The target here is a FeoC domain-containing transcriptional regulator from Ignatzschineria, and its binding site poses a mixed chemical problem. Much of the surface is greasy, which rewards a binder that buries nonpolar side chains. Around that grease sit a positive charge, a negative charge, a histidine and exposed backbone, all of which need suitable partners or at least no bad ones.

Every structure and outcome below was computed, not measured, so experiments could tell a different story.

Target sequence: MILIKLKAYVDREKEVPLGRLAHHFQMPEDLIANMMEHWVQKGLIQKQTSQCGQLDASLCGGCTSNCHTMAAPKATQTTVIYQAVEK

The starting binder is a nanobody, numbered sequentially along the chain shown.

Starting design: EVQLLESGGGLVQPGGSLRLSCAASGRIDSIDDMAWFRQAPGKERELVSEIDRGGNAMYADSVKGRFTISRDNSKNTLYLQMNSLKPEDTAVYYCNAEIEVRGVSRYYWGQGTLVTVSS

Computed backbone of the complex, before any changes:
């Protein structure tokens, strides 16, 4: 069962970006996201949406050497992260 | 080389029936999960039904009670019996299988077969 294997992978890894799920299962991200909604709707996996690409260079965090070259970064990147529900 | 080949698609009137088949061929050590996906025009590909090696099946709510998934492990073939078809079932249907080849498991896709439900 693909659905069961998706949940088992997230439960084992605890926190998994959508891109890593898609790579592991060799399926497109939108397809994986559609299937993961099954578990999210049941409250058995938590979904977080992060937009790291929206941050200004001053909020990049870590080394500053590369952040200042992104004078006008677009807020086009959305990172979906799935987290295991404890218990 | 491993290949999945779908067949059985076509044009059918609302309320009609179709049976899809997907034959797996090539060097195959084993097949675990098998599934049908579909993609309607302008929509994302969605899971329709899946079946494990033991014959345990799951269905999307939109097709439950109308579609029946089955597999013949001796022929490495997956089936989808589609009854009471609706225009909303119009899509390209894709076969998907988790296949082990020389100790490595991967998900394989067929080319798809078109199902059109129209009066």
């Amino acid at each position: 069962m693909i659905l069961i294997k998706l949940k088992a992978y997230v439960d084992r890894e605890k926190e998994v970006p959508l891109g890593r799920l898609a790579h592991h299962f060799q399926m497109p991200e939108d397809l994986i996201a559609n299937m993961m909604e099954h578990w999210v709707q049941k409250g058995l996996i938590q979904k977080q949406t992060s937009q790291c690409g929206q941050l200004d260079a001053s909020l990049c965090g870590g080394c500053t050497s590369n952040c200042h070259t992104m004078a006008a970064p677009k807020a086009t990147q959305t990172t979906v992260i799935y987290q295991a529900v404890e218990k | 080389e491993v290949q999945l080949l779908e067949s059985g698609g076509g044009l059918v009137q609302p309320g009609g029936s179709l049976r899809l088949s997907c034959a797996a061929s090539g060097r195959i050590d084993s097949i675990d999960d098998m599934a049908w996906f579909r993609q309607a025009p302008g929509k994302e590909r969605e899971l329709v039904s899946e079946i494990d090696r033991g014959g345990n099946a799951m269905y999307a709510d939109s097709v439950k009670g109308r579609f029946t998934i089955s597999r013949d492990n001796s022929k490495n073939t997956l089936y989808l019996q589609m009854n009471s078809l609706k225009p909303e079932d119009t899509a390209v249907y894709y076969c998907n299988a988790e296949i082990e080849v020389r100790g490595v498991s991967r998900y394989y896709w067929g080319q798809g077969t078109l199902v059109t439900v129209s009066s």

On the target, the greasy residues are M1, I2, L3, F25, M27, L31 and M35, with K5, D30 and H38 supplying the charge and polarity. In the starting model, the binder's framework residues F37, R45, L47 and W109 cover the helical part of the patch. Its loops handle the rest: CDR1 and CDR2 lie over M1 to K5, and CDR3 reaches F25 and M27.

Each mutant below is compared with the incumbent, the best design so far.

## N56I + N96V

This mutant swapped two polar asparagines for greasy side chains, one in CDR2 (N56I) and one in CDR3 (N96V). It is predicted to leave the complex about as stable as before, so the starting design remained the incumbent. N56 had only grazed the target's M1, and I56 packed against it properly. N96 had lightly touched I2 and M27, and V96 held no lasting contact. The modest gain at one position and the small loss at the other may simply have offset each other.

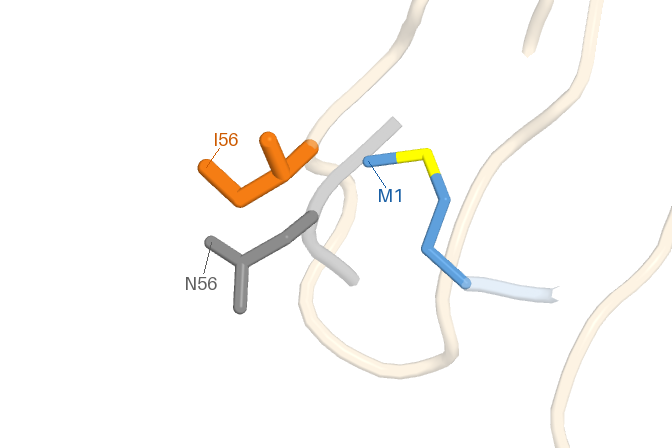
N56I beside the target's M1, with the old side chain in gray, the new one in orange and the target in blue. Throughout, dashed lines are the polar contacts of just the one model drawn; a bond that most other predictions lack is treated as absent in the text.

## D32E + M58Y + R106T

One change fell in each CDR: D32E in CDR1, M58Y in CDR2 and R106T in CDR3. Together they are predicted to stabilize the complex, and this mutant became the incumbent. D32 had formed a salt bridge with the target's K5, which E32 did not keep. M58 had packed on M1 and L3, whereas Y58 packed on L3 and H38. Position 106 only brushed Q26 either way. An aromatic ring suits a neighborhood of leucine and histidine, but this mutant alone cannot say which change helped.

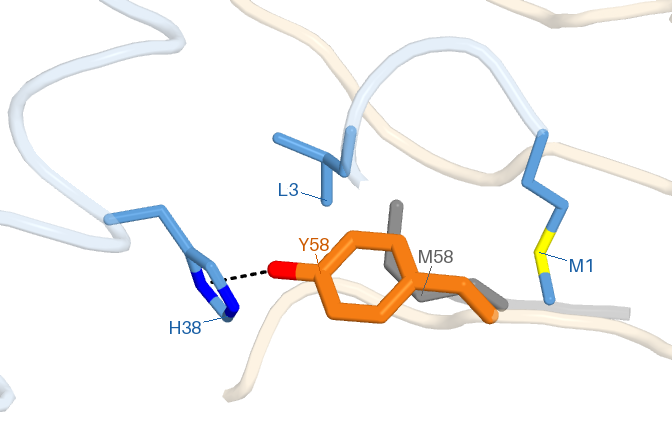
M58Y near the target's M1, L3 and H38.

## E50Y + Y58E + Y107F

Here E50Y and Y58E altered CDR2, while Y107F removed a hydroxyl in CDR3. The mutant is predicted to destabilize the complex severely, and the incumbent stayed. The model could no longer place the binder with any confidence, so the new contacts cannot be read. What was at stake is clearer: E50's side chain had hydrogen-bonded to the backbone of I2 and L3, Y58 had packed on L3 and H38, and Y107 had covered I2, F25 and M27. With three changes at once, the blame cannot be divided.

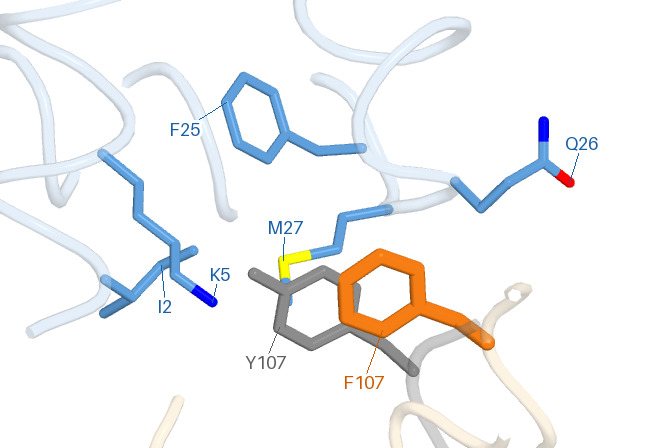
Y107F near the target's I2, K5, F25, Q26 and M27.

## Y58R + E98D + T106R

This mutant put arginine at position 58 in CDR2 and at position 106 in CDR3, and shortened an acid in CDR3 with E98D. It is predicted to destabilize the complex, so the incumbent was kept. D98 preserved the salt bridge to the target's K5, and R106 touched Q26 as faintly as T106 had. The clearest difference was at position 58, where arginine packed on M1 and hydrogen-bonded to H38 but gave up the packing on L3. Perhaps a charged side chain is a poor trade for an aromatic one there, though the three changes were not separated.

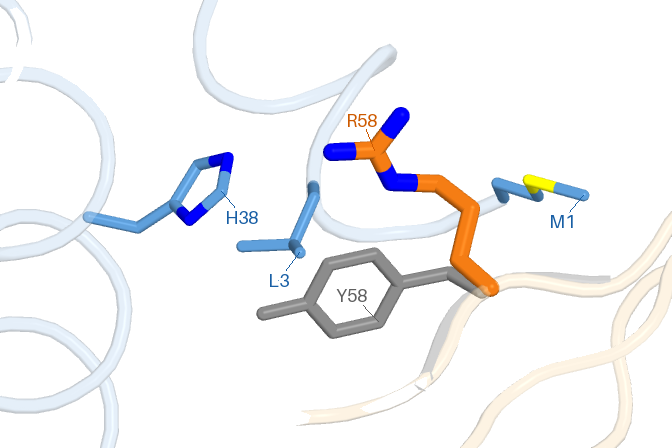
Y58R near the target's M1, L3 and H38.

## Y58M

This single change returned position 58 in CDR2 to the methionine of the starting design. It is predicted to destabilize the complex, and Y58 stayed in the incumbent. M58 packed on M1 and L3 again but lost H38. Because nothing else changed, this isolates the position: tyrosine is predicted to be better than methionine here, so M58Y probably contributed to the earlier gain. Methionine is greasy enough for L3, but it lacks the aromatic ring that may suit H38.

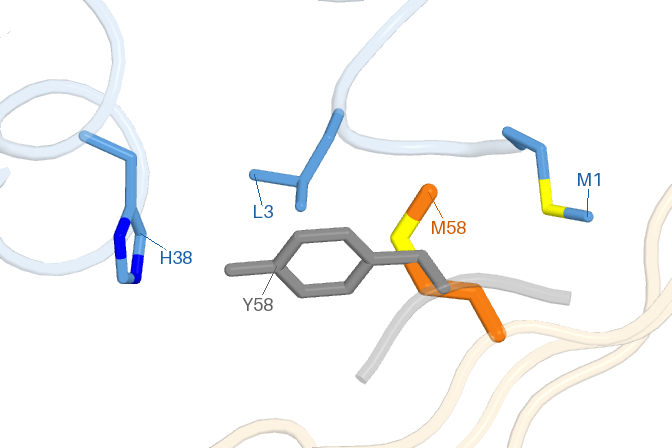
Y58M near the target's M1, L3 and H38.

## Y58K + Y107F

The next mutant paired a lysine in CDR2 (Y58K) with the loss of a hydroxyl in CDR3 (Y107F). The pair is predicted to destabilize the complex, leaving the incumbent in place. K58 packed on M1 but no longer on L3 or H38, and F107 kept I2 and F25 while losing M27. The framework shifted too: F37 exchanged I2 and M35 for M27, R45 let go of L31, and W109's side chain gained a hydrogen bond to the backbone of Q26. Swapping a ring for a flexible charged chain probably weakened the greasy contact, but the share owed to Y107F is unknown.

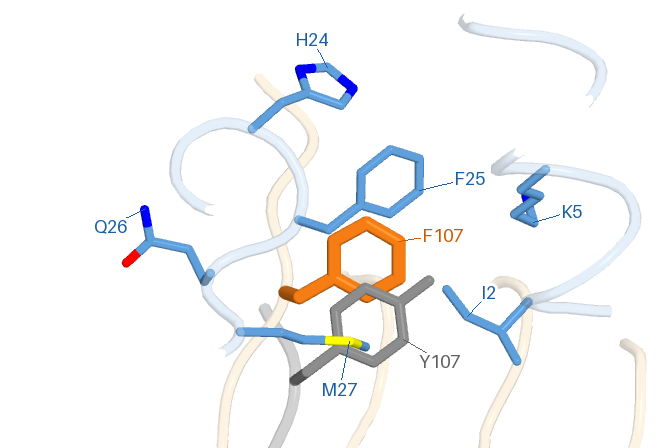
Y107F near the target's I2, K5, H24, F25, Q26 and M27.

## Y58F

This change took only the hydroxyl from the CDR2 tyrosine and left its ring. It is predicted to make no real difference to stability, so the incumbent did not change. F58 packed on L3 and H38 just as Y58 had. The natural inference is that the ring does the work at this position and the hydroxyl adds little.

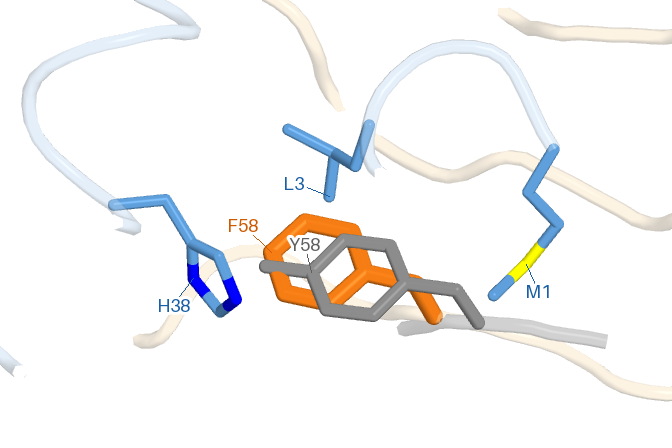
Y58F near the target's M1, L3 and H38.

## D33K + D52K

Two acids became lysines, one in CDR1 (D33K) and one in CDR2 (D52K). The mutant is predicted to destabilize the complex drastically, and the incumbent held. In the incumbent, D33 hydrogen-bonded to the backbone of the target's M1, packed on that residue and formed a salt bridge with K5, while D52 also packed on M1. The mutant gave no trustworthy placement to compare. A likely reason is charge: two new lysines would sit close to the target's own K5 and repel it.

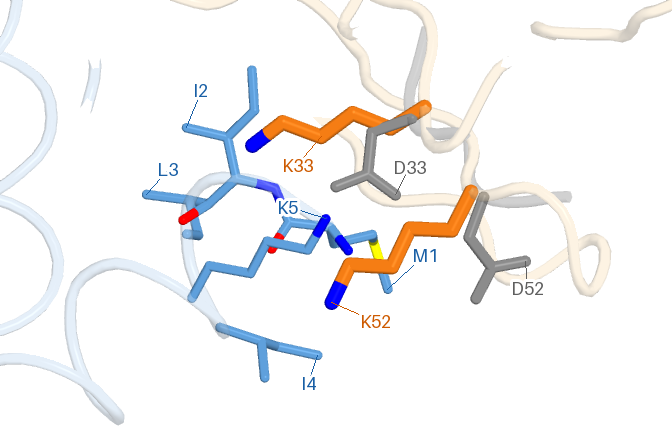
D33K and D52K, laid onto the earlier design's pose, near the target's M1, I2, L3, I4 and K5.

## D33S

This mutant changed the same CDR1 aspartate alone, to a small, uncharged serine. It is predicted to leave stability about where it was, and the incumbent kept D33. That is surprising from the contacts, since S33 only grazed M1 and lost the salt bridge to K5 along with the hydrogen bond. The binder's E98 also paired with K5 in the incumbent, which may have softened the loss. Removing a negative charge here therefore seems tolerable, which is different from adding a positive one.

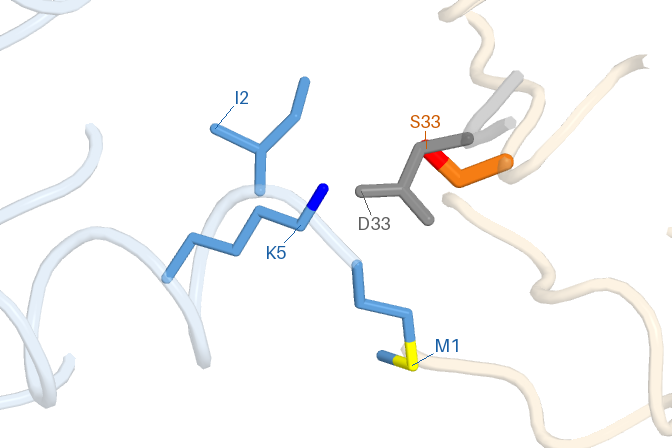
D33S near the target's M1, I2 and K5.

## Y58P

Proline replaced the CDR2 tyrosine in this mutant. The change is predicted to destabilize the complex severely, so Y58 was retained. The model lost confidence in where the binder sits, and no contacts of P58 can be trusted. Proline has no aromatic ring to offer L3 and H38, and it also restricts the backbone, so either effect could be responsible.

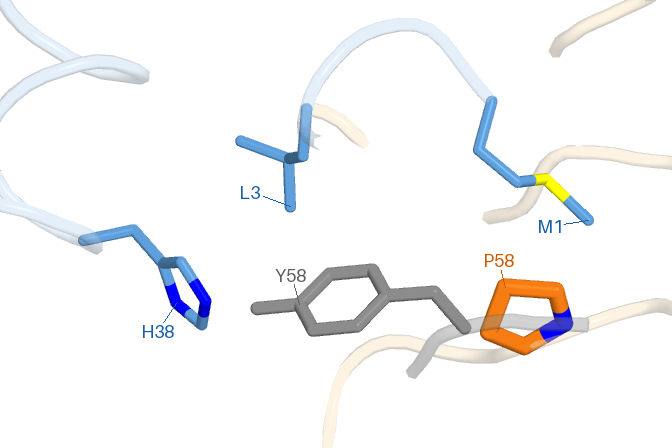
Y58P near the target's M1, L3 and H38.

## Y107V

In CDR3, a large aromatic side chain gave way to a small, branched, greasy one. The change is predicted to stabilize the complex, and this mutant became the incumbent. Y107 had packed on I2, F25 and M27. V107 packed on Q26 instead, and its backbone hydrogen-bonded to that residue, as did the backbone of neighboring S105. The smaller side chain may let the loop come close enough for these backbone bonds, which would make up for the lost packing.

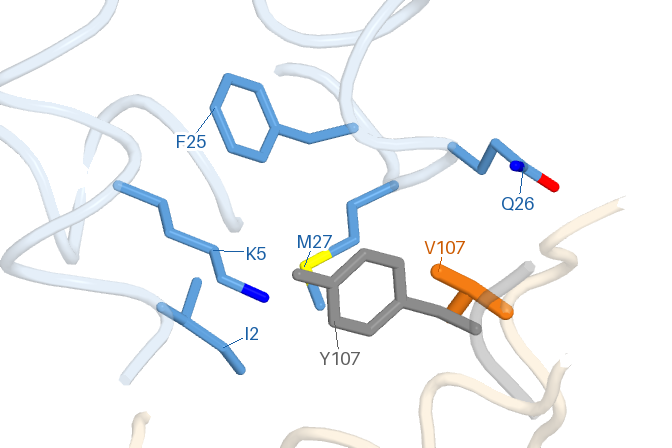
Y107V near the target's I2, K5, F25, Q26 and M27.

## V107T

Threonine is almost the same shape as valine but carries a hydroxyl. Placed at position 107 in CDR3, it is predicted to destabilize the complex, and the incumbent kept V107. T107 made only faint contact with F25, Q26 and M27, and the backbone hydrogen bonds from positions 105 and 107 to Q26 both vanished. With size nearly constant, the added polarity is the likeliest culprit.

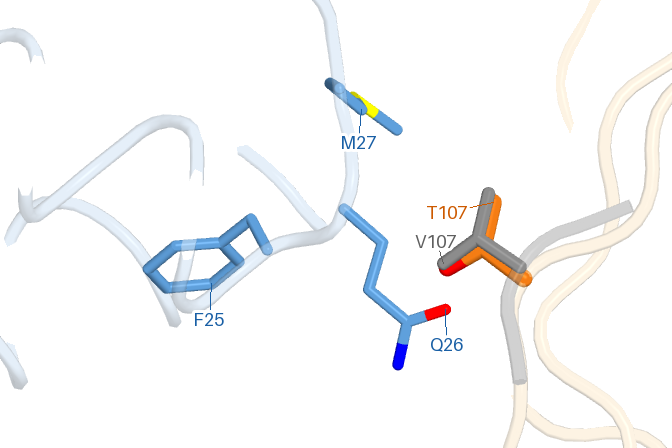
V107T near the target's F25, Q26 and M27.

## E50Q

This change in CDR2 replaced a glutamate with its uncharged lookalike. It is predicted to destabilize the complex badly, so E50 remained. In the incumbent, E50 packed on M1 and I2, and its side chain hydrogen-bonded to the backbone of I2 and L3. The mutant had no reliable placement. Glutamine is close in size and can also hydrogen-bond, which suggests that the negative charge itself matters here.

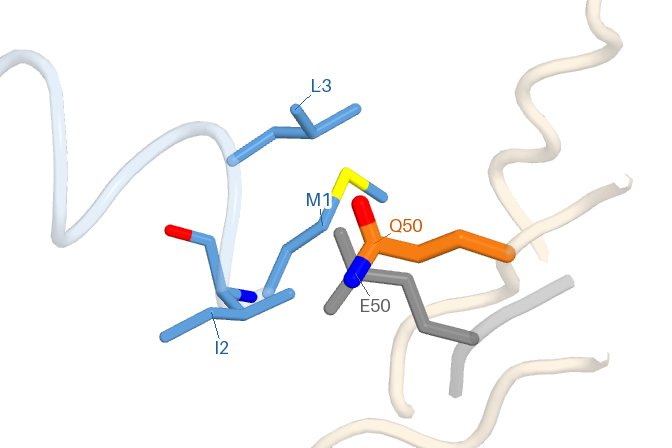
E50Q near the target's M1, I2 and L3.

## D33N + E50Q

This mutant neutralized two acids, D33N in CDR1 and E50Q in CDR2. It is predicted to destabilize the complex by a wide margin, and the incumbent was unchanged. Once more the binder could not be placed with confidence. E50Q alone had already produced a similar result, so it could account for this one, and the effect of D33N stays hidden.

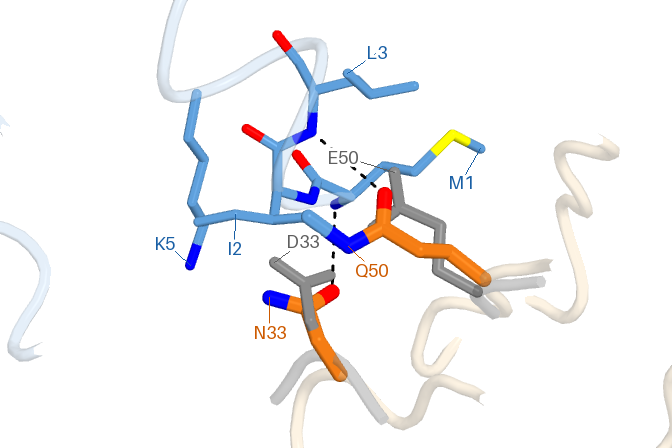
E50Q and D33N near the target's M1, I2, L3 and K5.

## E32Y + D52S + N56D

Three changes came together here: E32Y in CDR1, with D52S and N56D in CDR2. They are predicted to destabilize the complex greatly, and the incumbent survived. The direct contacts hardly explain it: position 32 held no steady contact before or after, S52 still packed on M1, and D56 grazed M1 as N56 had. What disappeared was more distant, the backbone hydrogen bonds from S105 and V107 to the target's Q26. The cause remains open.

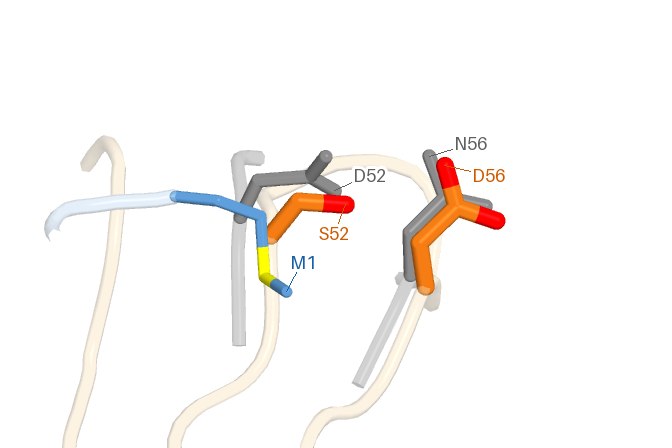
D52S and N56D near the target's M1.

## E98S + S105L

Both changes were in CDR3: E98S removed an acid, and S105L introduced a greasy side chain. The pair is predicted to stabilize the complex, and this mutant became the incumbent. E98 had formed a salt bridge with K5, and S98 made no steady contact. L105 kept the backbone hydrogen bond to Q26 that S105 had made. The contacts show a loss but no matching gain, so they do not explain the improvement, and neither change can claim it.

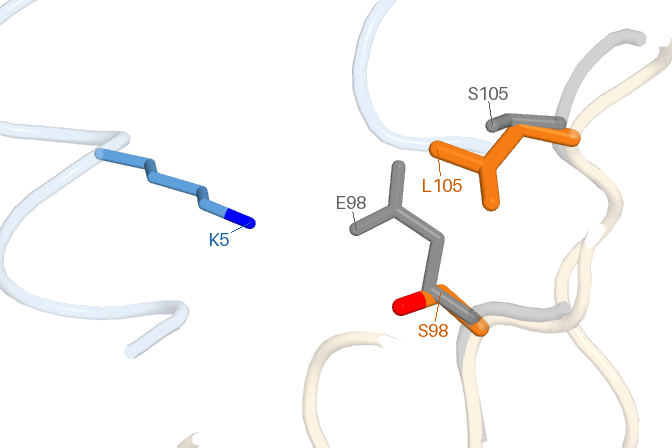
S105L and E98S near the target's K5.

## The best design

That mutant was the best of the series, and it is predicted to be far more stable in complex than the starting design. It carries D32E, M58Y, E98S, S105L, R106T and Y107V.

Final design: EVQLLESGGGLVQPGGSLRLSCAASGRIDSIEDMAWFRQAPGKERELVSEIDRGGNAYYADSVKGRFTISRDNSKNTLYLQMNSLKPEDTAVYYCNASIEVRGVLTVYWGQGTLVTVSS

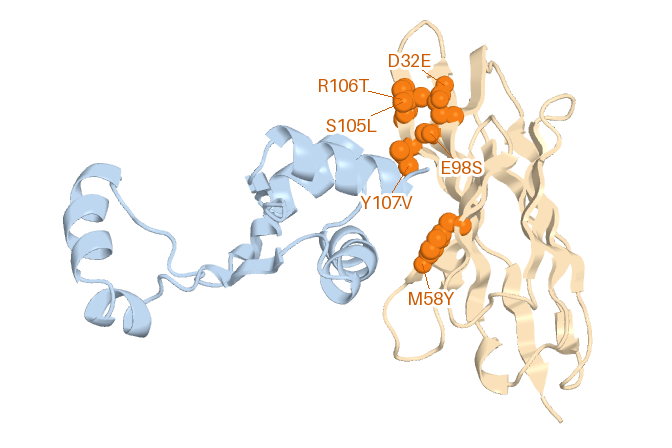
The whole final complex, with the target in pale blue, the binder in pale orange and the side chains that differ from the start as orange spheres.

## What this target wants from a binder

The predictions favor a glutamate at position 50, facing the backbone of the target's I2 and L3. Even glutamine failed there in the model, so this is the position to leave alone.

Position 58 calls for an aromatic ring over L3 and H38. Tyrosine and phenylalanine were predicted to be equivalent, while methionine and proline each fell short on their own. Arginine, lysine and glutamate appeared only in losing combinations.

At position 107, the predictions favor compact, greasy valine over tyrosine or threonine, along with backbone hydrogen bonds to Q26 from this stretch of CDR3.

The target's K5 needs less attention than its charge suggests. Acids at 32, 33 and 98 were each replaced or moved out of contact without a predicted loss, though those at 32 and 98 changed alongside other residues. D33 still pairs with K5 in the best design, and a binder with no such partner was never tried. Lysines at 33 and 52 together are best avoided.

The framework residues F37, R45, L47 and W109 cover L3, M27, L31 and M35 in the final model. They were never varied, so keeping them is the cautious choice, not a tested lesson.